Client: The target is the Rap1a immunity protein domain-containing protein from Pseudomonas.

Target sequence: MKAWIGATAIIGTLASGSAMALDGNGLLSSCQTTIKYSEGDKNVSAFDVGQCTGMVDGVEGAILVLNDSVTSNMKTCYPVAGTTNIQKARIVVKYLQEHPDQLHLPASMLTVIAYMGAFPCKK

Starting minibinder: NIFDFYYYAFKGNFNGFLSTVLIILLVSKLKKAKKKGDDEEVEEIYKFLKEMADYNPQVAESALILIKKD

Computed backbone of the complex, before any changes:
Amino acid sequence: MKAWIGATAIIGTLASGSAMALDGNGLLSSCQTTIKYSEGDKNVSAFDVGQCTGMVDGVEGAILVLNDSVTSNMKTCYPVAGTTNIQKARIVVKYLQEHPDQLHLPASMLTVIAYMGAFPCKK
Amino acid sequence: NIFDFYYYAFKGNFNGFLSTVLIILLVSKLKKAKKKGDDEEVEEIYKFLKEMADYNPQVAESALILIKKD
């Protein structure tokens, strides 16, 4: 019961913020811009590059903290050698382009889902 | 300005990431409850998701995508 009350209050607060937060449309645009920058296009918005980079890096960090706490089919198994932010941006862009019906959903959620699909844990 | 963005990312991402973190934990708890056969907990979590859908259908829809993932 108390876990439900706490979760309700926190989600309700974030839901108000999430309604105004970045969605898949914005993330797709900013990560496409970030990829263009990595390919030599110097004439890009620093805000877009930072927005994409912050999202892909921040979500990876959150998953690394949560991985031991979630059930096995929700774990993400990143390569031991690591990944670059540009590689993560490409993974996110691919997922978003493949799921245009989900672009209205929160960017952080879509990034989590993209990573789970790209880096599934065996067994 | 990169410094302004860095400040915005910490403040904004904390709220957005918190919603994402809570949904991940909630769906994980639901899947664990289903495996244990704890039908009361499963029903409570689905009831909460229905109530959340009235407030923020986007977050509830995202949760359903995670629930269906095997």
């Amino acid at each position: 019961m108390k876990a439900w009350i706490g979760a309700t209050a926190i989600i309700g607060t974030l839901a108000s913020g999430s309604a105004m937060a970045l969605d898949g449309n914005g993330l797709l645009s900013s990560c496409q811009t970030t990829i263009k920058y990595s390919e030599g296009d110097k004439n890009v918005s620093a805000f877009d590059v930072g927005q994409c980079t912050g999202m892909v890096d921040g979500v990876e960090g959150a998953i690394l903290v949560l991985n031991d706490s979630v059930t096995s089919n929700m774990k993400t198994c990143y390569p031991v050698a690591g990944t670059t932010n540009i590689q993560k941006a490409r993974i996110v862009v691919k997922y978003l382009q493949e799921h245009p019906d989900q672009l209205h959903l929160p960017a952080s959620m879509l990034t989590v889902i993209a990573y789970m699909g790209a880096f599934p844990c065996k067994k | 300005n990169i410094f302004d963005f860095y400040y915005y990312a910490f403040k904004g991402n904390f709220n957005g990431f918190l919603s994402t973190v809570l949904i991940i934990l909630l769906v994980s708890k639901l899947k664990k409850a289903k495996k244990k056969g704890d039908d009361e907990e499963v029903e409570e979590i689905y009831k909460f998701l229905k109530e959340m859908a009235d407030y923020n259908p986007q977050v509830a829809e995202s949760a359903l995508i995670l629930i269906k993932k095997d």

Consultant: Every structure and outcome here comes from computational prediction, with nothing measured in an assay.

Client: The first mutant is Tyr6→Ile/Lys29→Glu, in binder helices 1 and 2, where neither old residue steadily touches the target. True or false: it and the starting design bind about equally?

Consultant: False; it is predicted to bind better and becomes the template for further mutations. Ile6 makes no lasting contact, and Glu29 only grazes target Ser69. The binder shifts, its Asn15 leaving target Leu14 and its Thr20 gaining a hydrogen bond to the target's Met109 backbone, so the benefit may be indirect.

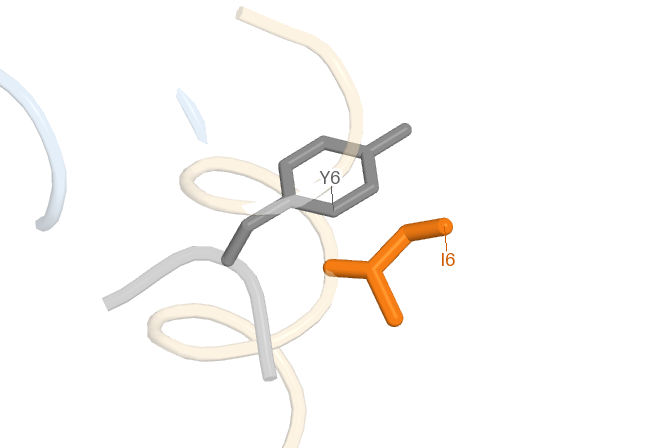
Tyr6→Ile, with the old side chain gray and the new orange; target residues, blue in close-ups, are too distant to appear. Here and below, any dashes link polar atoms that lie close in one sampled model; the discussion ignores those that don't recur across predictions.

Client: Is Leu18→Phe/Ser19→Met a downgrade? Neither helix 2 residue engages the target in the template.

Consultant: No, essentially a lateral move in the predictions, so the template stays. The pose shifts and Phe18 meets target Ile11, while Met19 finds no partner. The added hydrophobic contact apparently offers little net benefit.

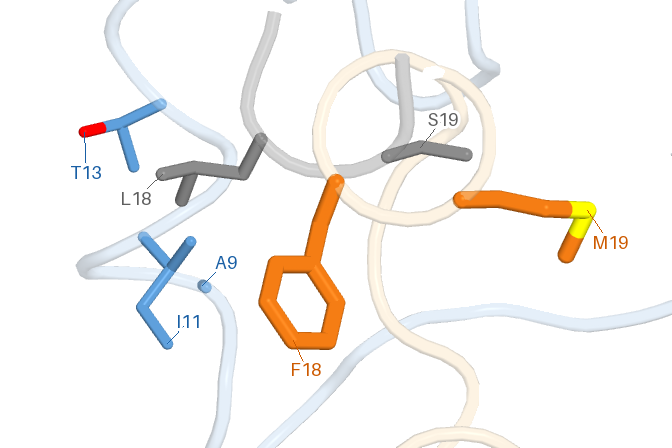
Leu18→Phe/Ser19→Met with target Ala9, Ile11 and Thr13.

Client: How does Leu18→Tyr/Lys32→Met/Ile65→Met alter the interaction? Binder Lys32, in helix 2, hydrogen-bonds to the target's Ser69 backbone and touches its Thr71. Ile65, in helix 4, rests against target Gln102 and Ile113.

Consultant: The modelled interaction is diminished. In a shifted pose, Tyr18 has no steady partner, Met32 merely brushes target Ser69 and Thr71, and Met65 trades target Ile113 for Leu105. Methionine's side chain cannot donate lysine's hydrogen bond, which may contribute.

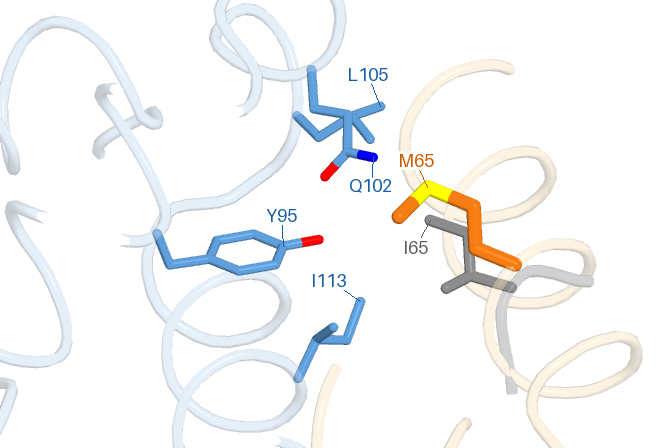
Ile65→Met with target Tyr95, Gln102, Leu105 and Ile113.

Client: Asn15→Tyr/Lys31→Tyr replaces an unengaged loop residue and a helix 2 lysine that hydrogen-bonds to target Asn73 and lies against Thr71 and Met74. Does it bind about as well as the template?

Consultant: No, predicted binding is worse. Tyr15 skims target Ala15 and Ser18, while Tyr31 keeps the lysine's neighbours without the hydrogen bond. The binder moves, gaining contacts along helix 3 but losing some on helix 2, where a rigid ring may fit less well than flexible lysine.

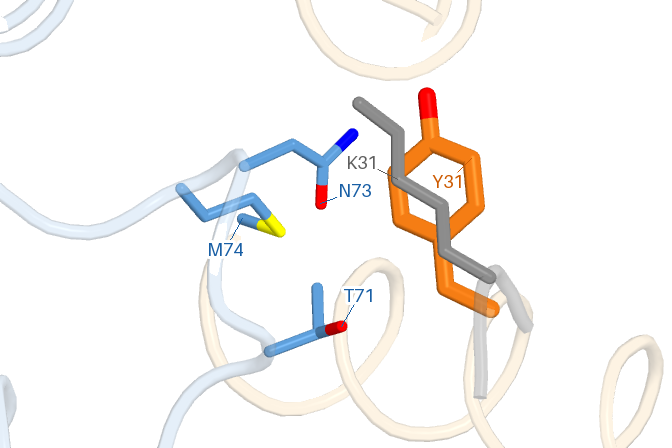
Lys31→Tyr with target Thr71, Asn73 and Met74.

Client: Should Leu25→Phe/Tyr55→Val/Ile65→Thr count as a downgrade? Leu25 in helix 2 touches target Leu66, Tyr55 in helix 3 has no steady partner, and Ile65 meets target Gln102 and Ile113.

Consultant: Yes, a predicted downgrade. Phe25 contacts target Trp4 instead, Val55 stays unengaged, and Thr65 retains only target Ile113. Giving up the leucine pairing and putting a smaller, polar residue at 65 could both weaken hydrophobic packing.

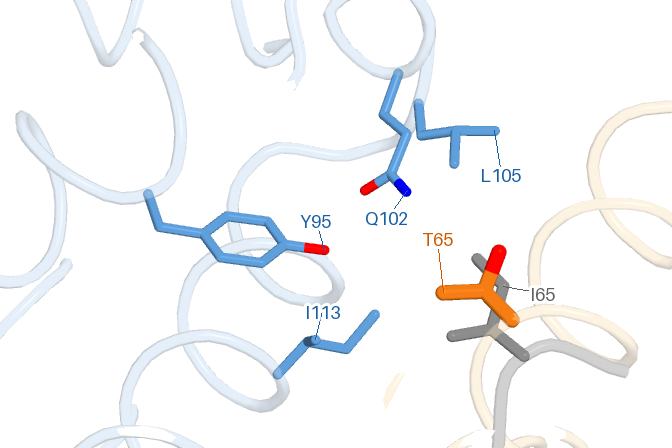
Ile65→Thr with target Tyr95, Gln102, Leu105 and Ile113.

Client: What does Glu61→Val/Leu66→Ile/Asp70→Glu do? In binder helix 4, Glu61 hydrogen-bonds to target His104 and touches Leu105, while the binder's Leu66 nestles among target Met74, Met109 and Met116. The terminal Asp70 grazes target Asn73.

Consultant: The computed interaction is greatly diminished. No reliable bound arrangement emerges, leaving no new contacts to interpret. Valine cannot make glutamate's hydrogen bond, and β-branched residues may strain the helix, but that is conjecture.

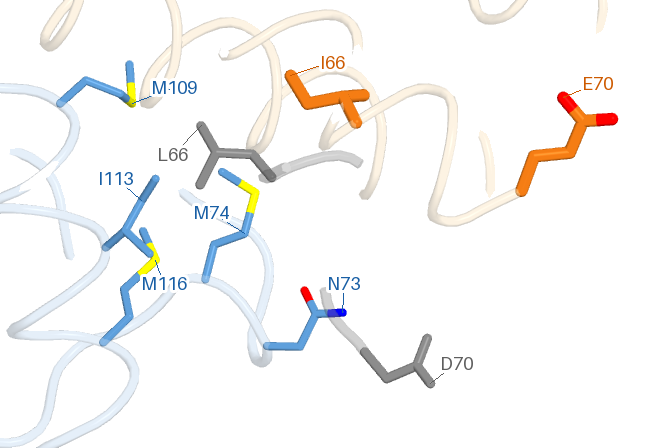
Leu66→Ile/Asp70→Glu, laid onto the template's pose, with target Asn73, Met74, Met109, Ile113 and Met116.

Client: In Leu18→Glu/Lys69→Ile, the old leucine is unengaged, while the lysine, in the binder's tail, touches target Met116 and hydrogen-bonds through its backbone to target Asn73. True or false: binding stays about equal?

Consultant: False; it is predicted to bind far better, and becomes the template. Glu18 lies against target Ala15, and Ile69 keeps the backbone bond but leaves target Met116. Binder Phe10 now reaches target Ile11, Gly12 and Ala15. Better seating of helix 1 may explain the gain, though neither mutation can be credited alone.

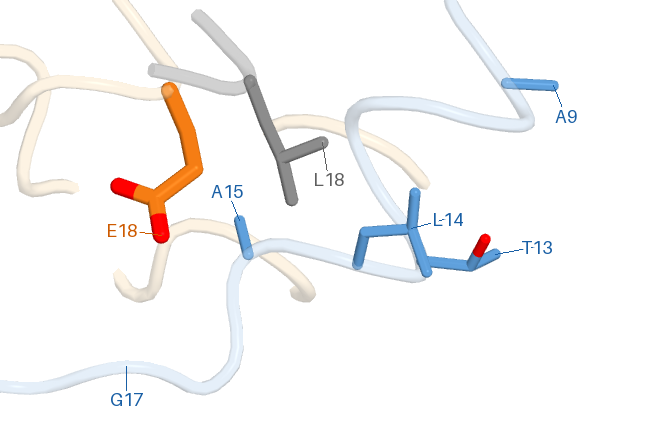
Leu18→Glu with target Ala9, Thr13, Leu14, Ala15 and Gly17.

Client: Is Val27→Leu/Glu41→Trp a step down? Val27 in helix 2 contacts target Met74; Glu41 in helix 3 touches target Lys2 and hydrogen-bonds to target Trp4.

Consultant: Yes, a large one, with no dependable pose predicted. Leucine might crowd the methionine, and tryptophan removes a negative charge beside the lysine, but there are no contacts to confirm either idea.

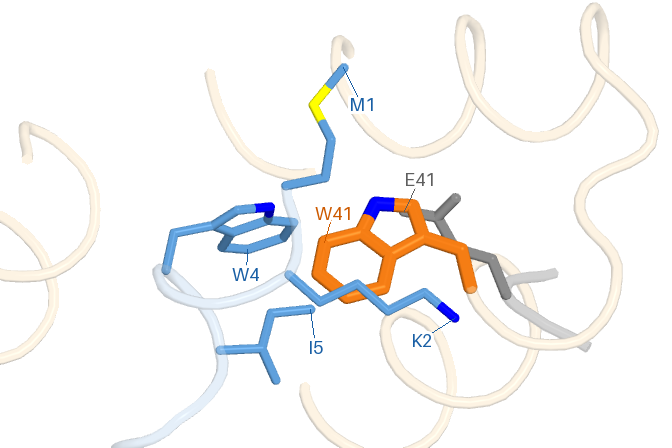
Glu41→Trp with target Met1, Lys2, Trp4 and Ile5.

Client: Tell me how Glu61→Tyr/Ser62→Tyr changes things. Glu61 engages target His104 and Leu105, and its neighbour Ser62 sits against target Met109.

Consultant: The predicted interaction weakens sharply. Tyr61 hydrogen-bonds to target Asp101 instead of His104, and Tyr62 touches target Met109 and Ile113. However, binder Thr20 loses its backbone bond to that methionine, and binder Ile23 loses contact with it. The bulky rings may wedge helix 2 away.

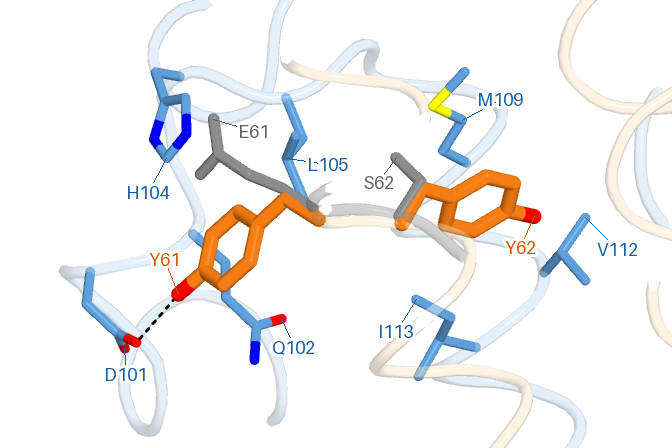
Glu61→Tyr/Ser62→Tyr with target Asp101, Gln102, His104, Leu105, Met109, Val112 and Ile113.

Client: Take Ile6→Leu/Ile45→Leu. Ile6 now contacts target Thr8, Ala9 and Gly12, and Ile45 in helix 3 meets target Trp4. Is it true that mutant and template bind about equally?

Consultant: No, the mutant is expected to bind worse. Leu6 keeps only target Thr8, Leu45 scarcely reaches target Trp4, and binder Ala9 and Phe10 lose target Gly12. Since leucine and isoleucine are isomers, shape probably matters here beyond hydrophobicity.

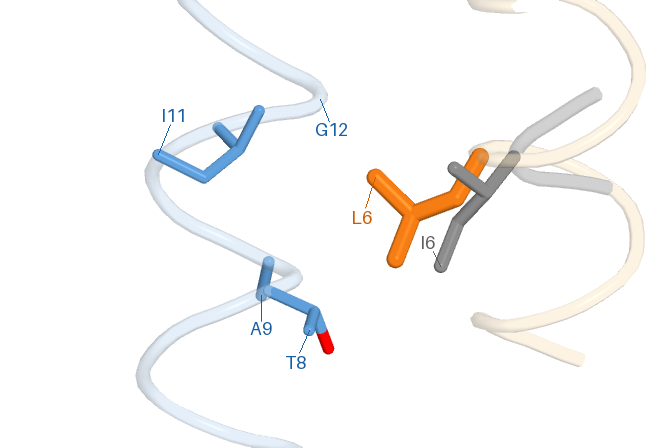
Ile6→Leu with target Thr8, Ala9, Ile11 and Gly12.

Client: Would Phe10→Tyr/Ile45→Val be a downgrade? Phe10 covers target Ile11, Gly12 and Ala15, and Ile45 leans on target Trp4.

Consultant: Yes, according to the predictions. Neither new residue holds a contact, the pose changes, and helix 1 loses further packing. The hydroxyl may suit that nonpolar patch poorly, and valine may be too short to reach the tryptophan.

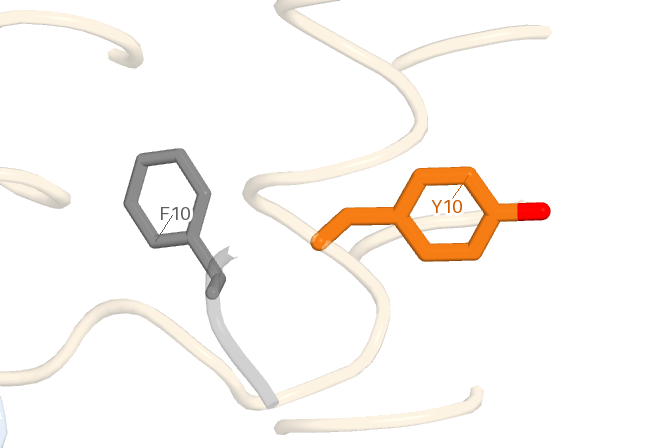
Phe10→Tyr, with the old binder laid onto the new pose and no target residue near enough to draw.

Client: How does Lys32→Arg/Phe48→Tyr affect the interaction? Lys32 engages the target's Ser69 backbone and Thr71; Phe48 in helix 3 lies against target Trp4 and Thr8.

Consultant: It is predicted to weaken. Arg32 keeps those contacts and adds a hydrogen bond to the target's Val70 backbone, but Tyr48 disengages, and binder Glu44 loses its salt bridge to target Lys2. Losses along helix 3 plausibly outweigh anything arginine adds.

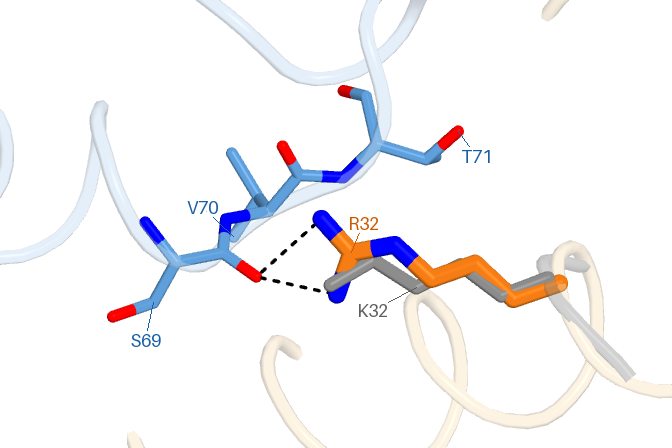
Lys32→Arg with target Ser69, Val70 and Thr71.

Client: Val27→Ala/Asp38→Ser changes the valine against target Met74 and a loop residue with no steady contact. True or false: it roughly matches the template?

Consultant: False; modelled binding is far worse. Ala27 still touches target Met74 and Ser38 remains unengaged. Binder Ile24 and Ile69 gain contacts, while helix 1 loses some with target Thr8, Ala9 and Gly12. The local contacts do not explain so large a drop.

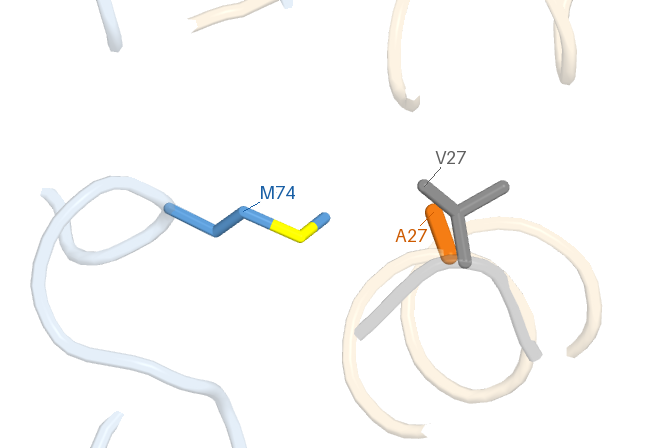
Val27→Ala with target Met74.

Client: Should I consider Gly16→Ser/Val21→Ile/Ile24→Val a downgrade? Loop residue Gly16 grazes target Ser108. In helix 2, Val21 contacts target Ile11 and Leu66, and Ile24 contacts target Met74 and Val112.

Consultant: No, it is a predicted upgrade and the new template. Ser16 brushes target Ser18, Ala21 and Ser108, Ile21 keeps the same partners, and Val24 lightly touches target Leu66, Val70, Met74, Val112 and Met116. Redistributing bulk along helix 2 may improve the fit, but helix 1 loses some contacts, so the cause is unclear.

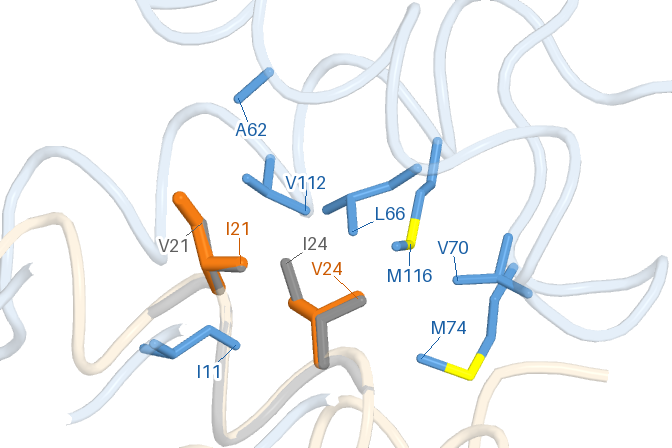
Val21→Ile/Ile24→Val with target Ile11, Ala62, Leu66, Val70, Met74, Val112 and Met116.

Client: What is the effect of Ile23→Val/Ile65→Leu? Ile23 in helix 2 rests on target Met109, and Ile65 on target Gln102 and Ile113.

Consultant: The computed interaction is much diminished. Both replacements keep those partners, and Leu65 adds target Leu105. Among other rearrangements, binder Lys31 loses its hydrogen bond to target Asn73, while Ser16 gains one to target Ser108. These mixed changes hardly account for the size of the decline.

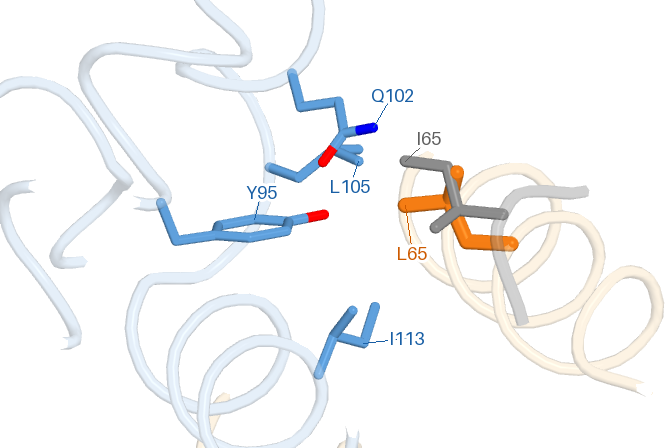
Ile65→Leu with target Tyr95, Gln102, Leu105 and Ile113.

Client: Does Gln58→Glu/Ser62→Met bind about as well as the template? In helix 4, Gln58 hydrogen-bonds to the target's His104 backbone and touches its Leu105, while Ser62 meets target Met109.

Consultant: No, it is predicted to bind worse. Glu58 keeps both neighbours but loses the hydrogen bond, perhaps because glutamate lacks glutamine's amide donor. Met62 spreads across target Leu105, Pro106 and Met109, apparently without compensating.

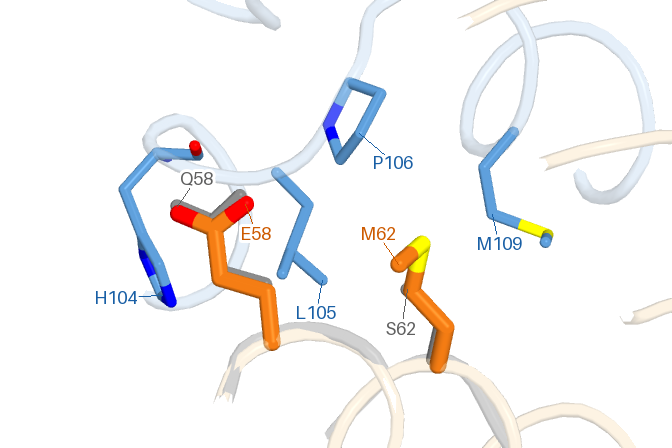
Gln58→Glu/Ser62→Met with target His104, Leu105, Pro106 and Met109.

Client: Which design comes out best overall?

Consultant: The one combining Tyr6→Ile/Lys29→Glu, Leu18→Glu/Lys69→Ile and Gly16→Ser/Val21→Ile/Ile24→Val. It is predicted to bind far better than the start, with a confidently modelled interface.

Final sequence: NIFDFIYYAFKGNFNSFESTILIVLLVSELKKAKKKGDDEEVEEIYKFLKEMADYNPQVAESALILIKID

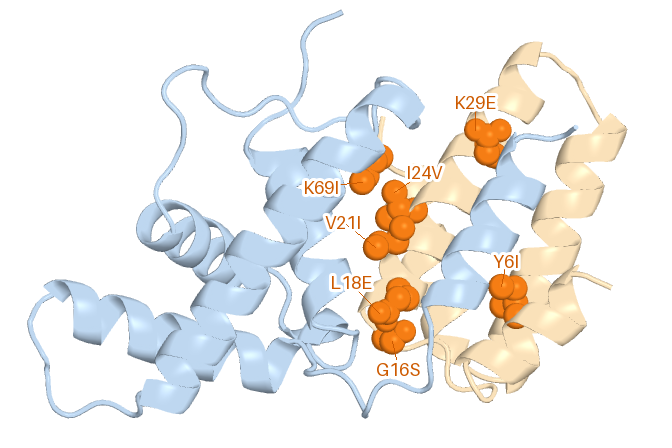
The final complex, with the target pale blue, the binder pale orange and side chains that differ from the start as orange spheres.

Client: What does this target want from a binder?

Consultant: The predictions favor closely fitted hydrophobic side chains. Binder Ile6, Phe10, Ile45 and Phe48 cover the target's stretch from Trp4 to Ala15, with binder Glu18 alongside. Binder Ile21, Ile23, Leu25, Val27, Ile65 and Leu66 meet the nonpolar surface around target Leu66, Met74, Met109 and Ile113.

They also favor hydrogen-bonding side chains at binder Thr20, Lys31, Lys32, Gln58 and Glu61, facing target Ser108, Asn73, Ser69 and His104, and a small residue at binder position 62.

Because mutations come in groups, each positional preference is an inference. With that caution, the predictions argue against tyrosine at binder positions 10 and 48, resizing Val27, trading hydrogen bonds for bulk, or treating isoleucine, leucine and valine as interchangeable.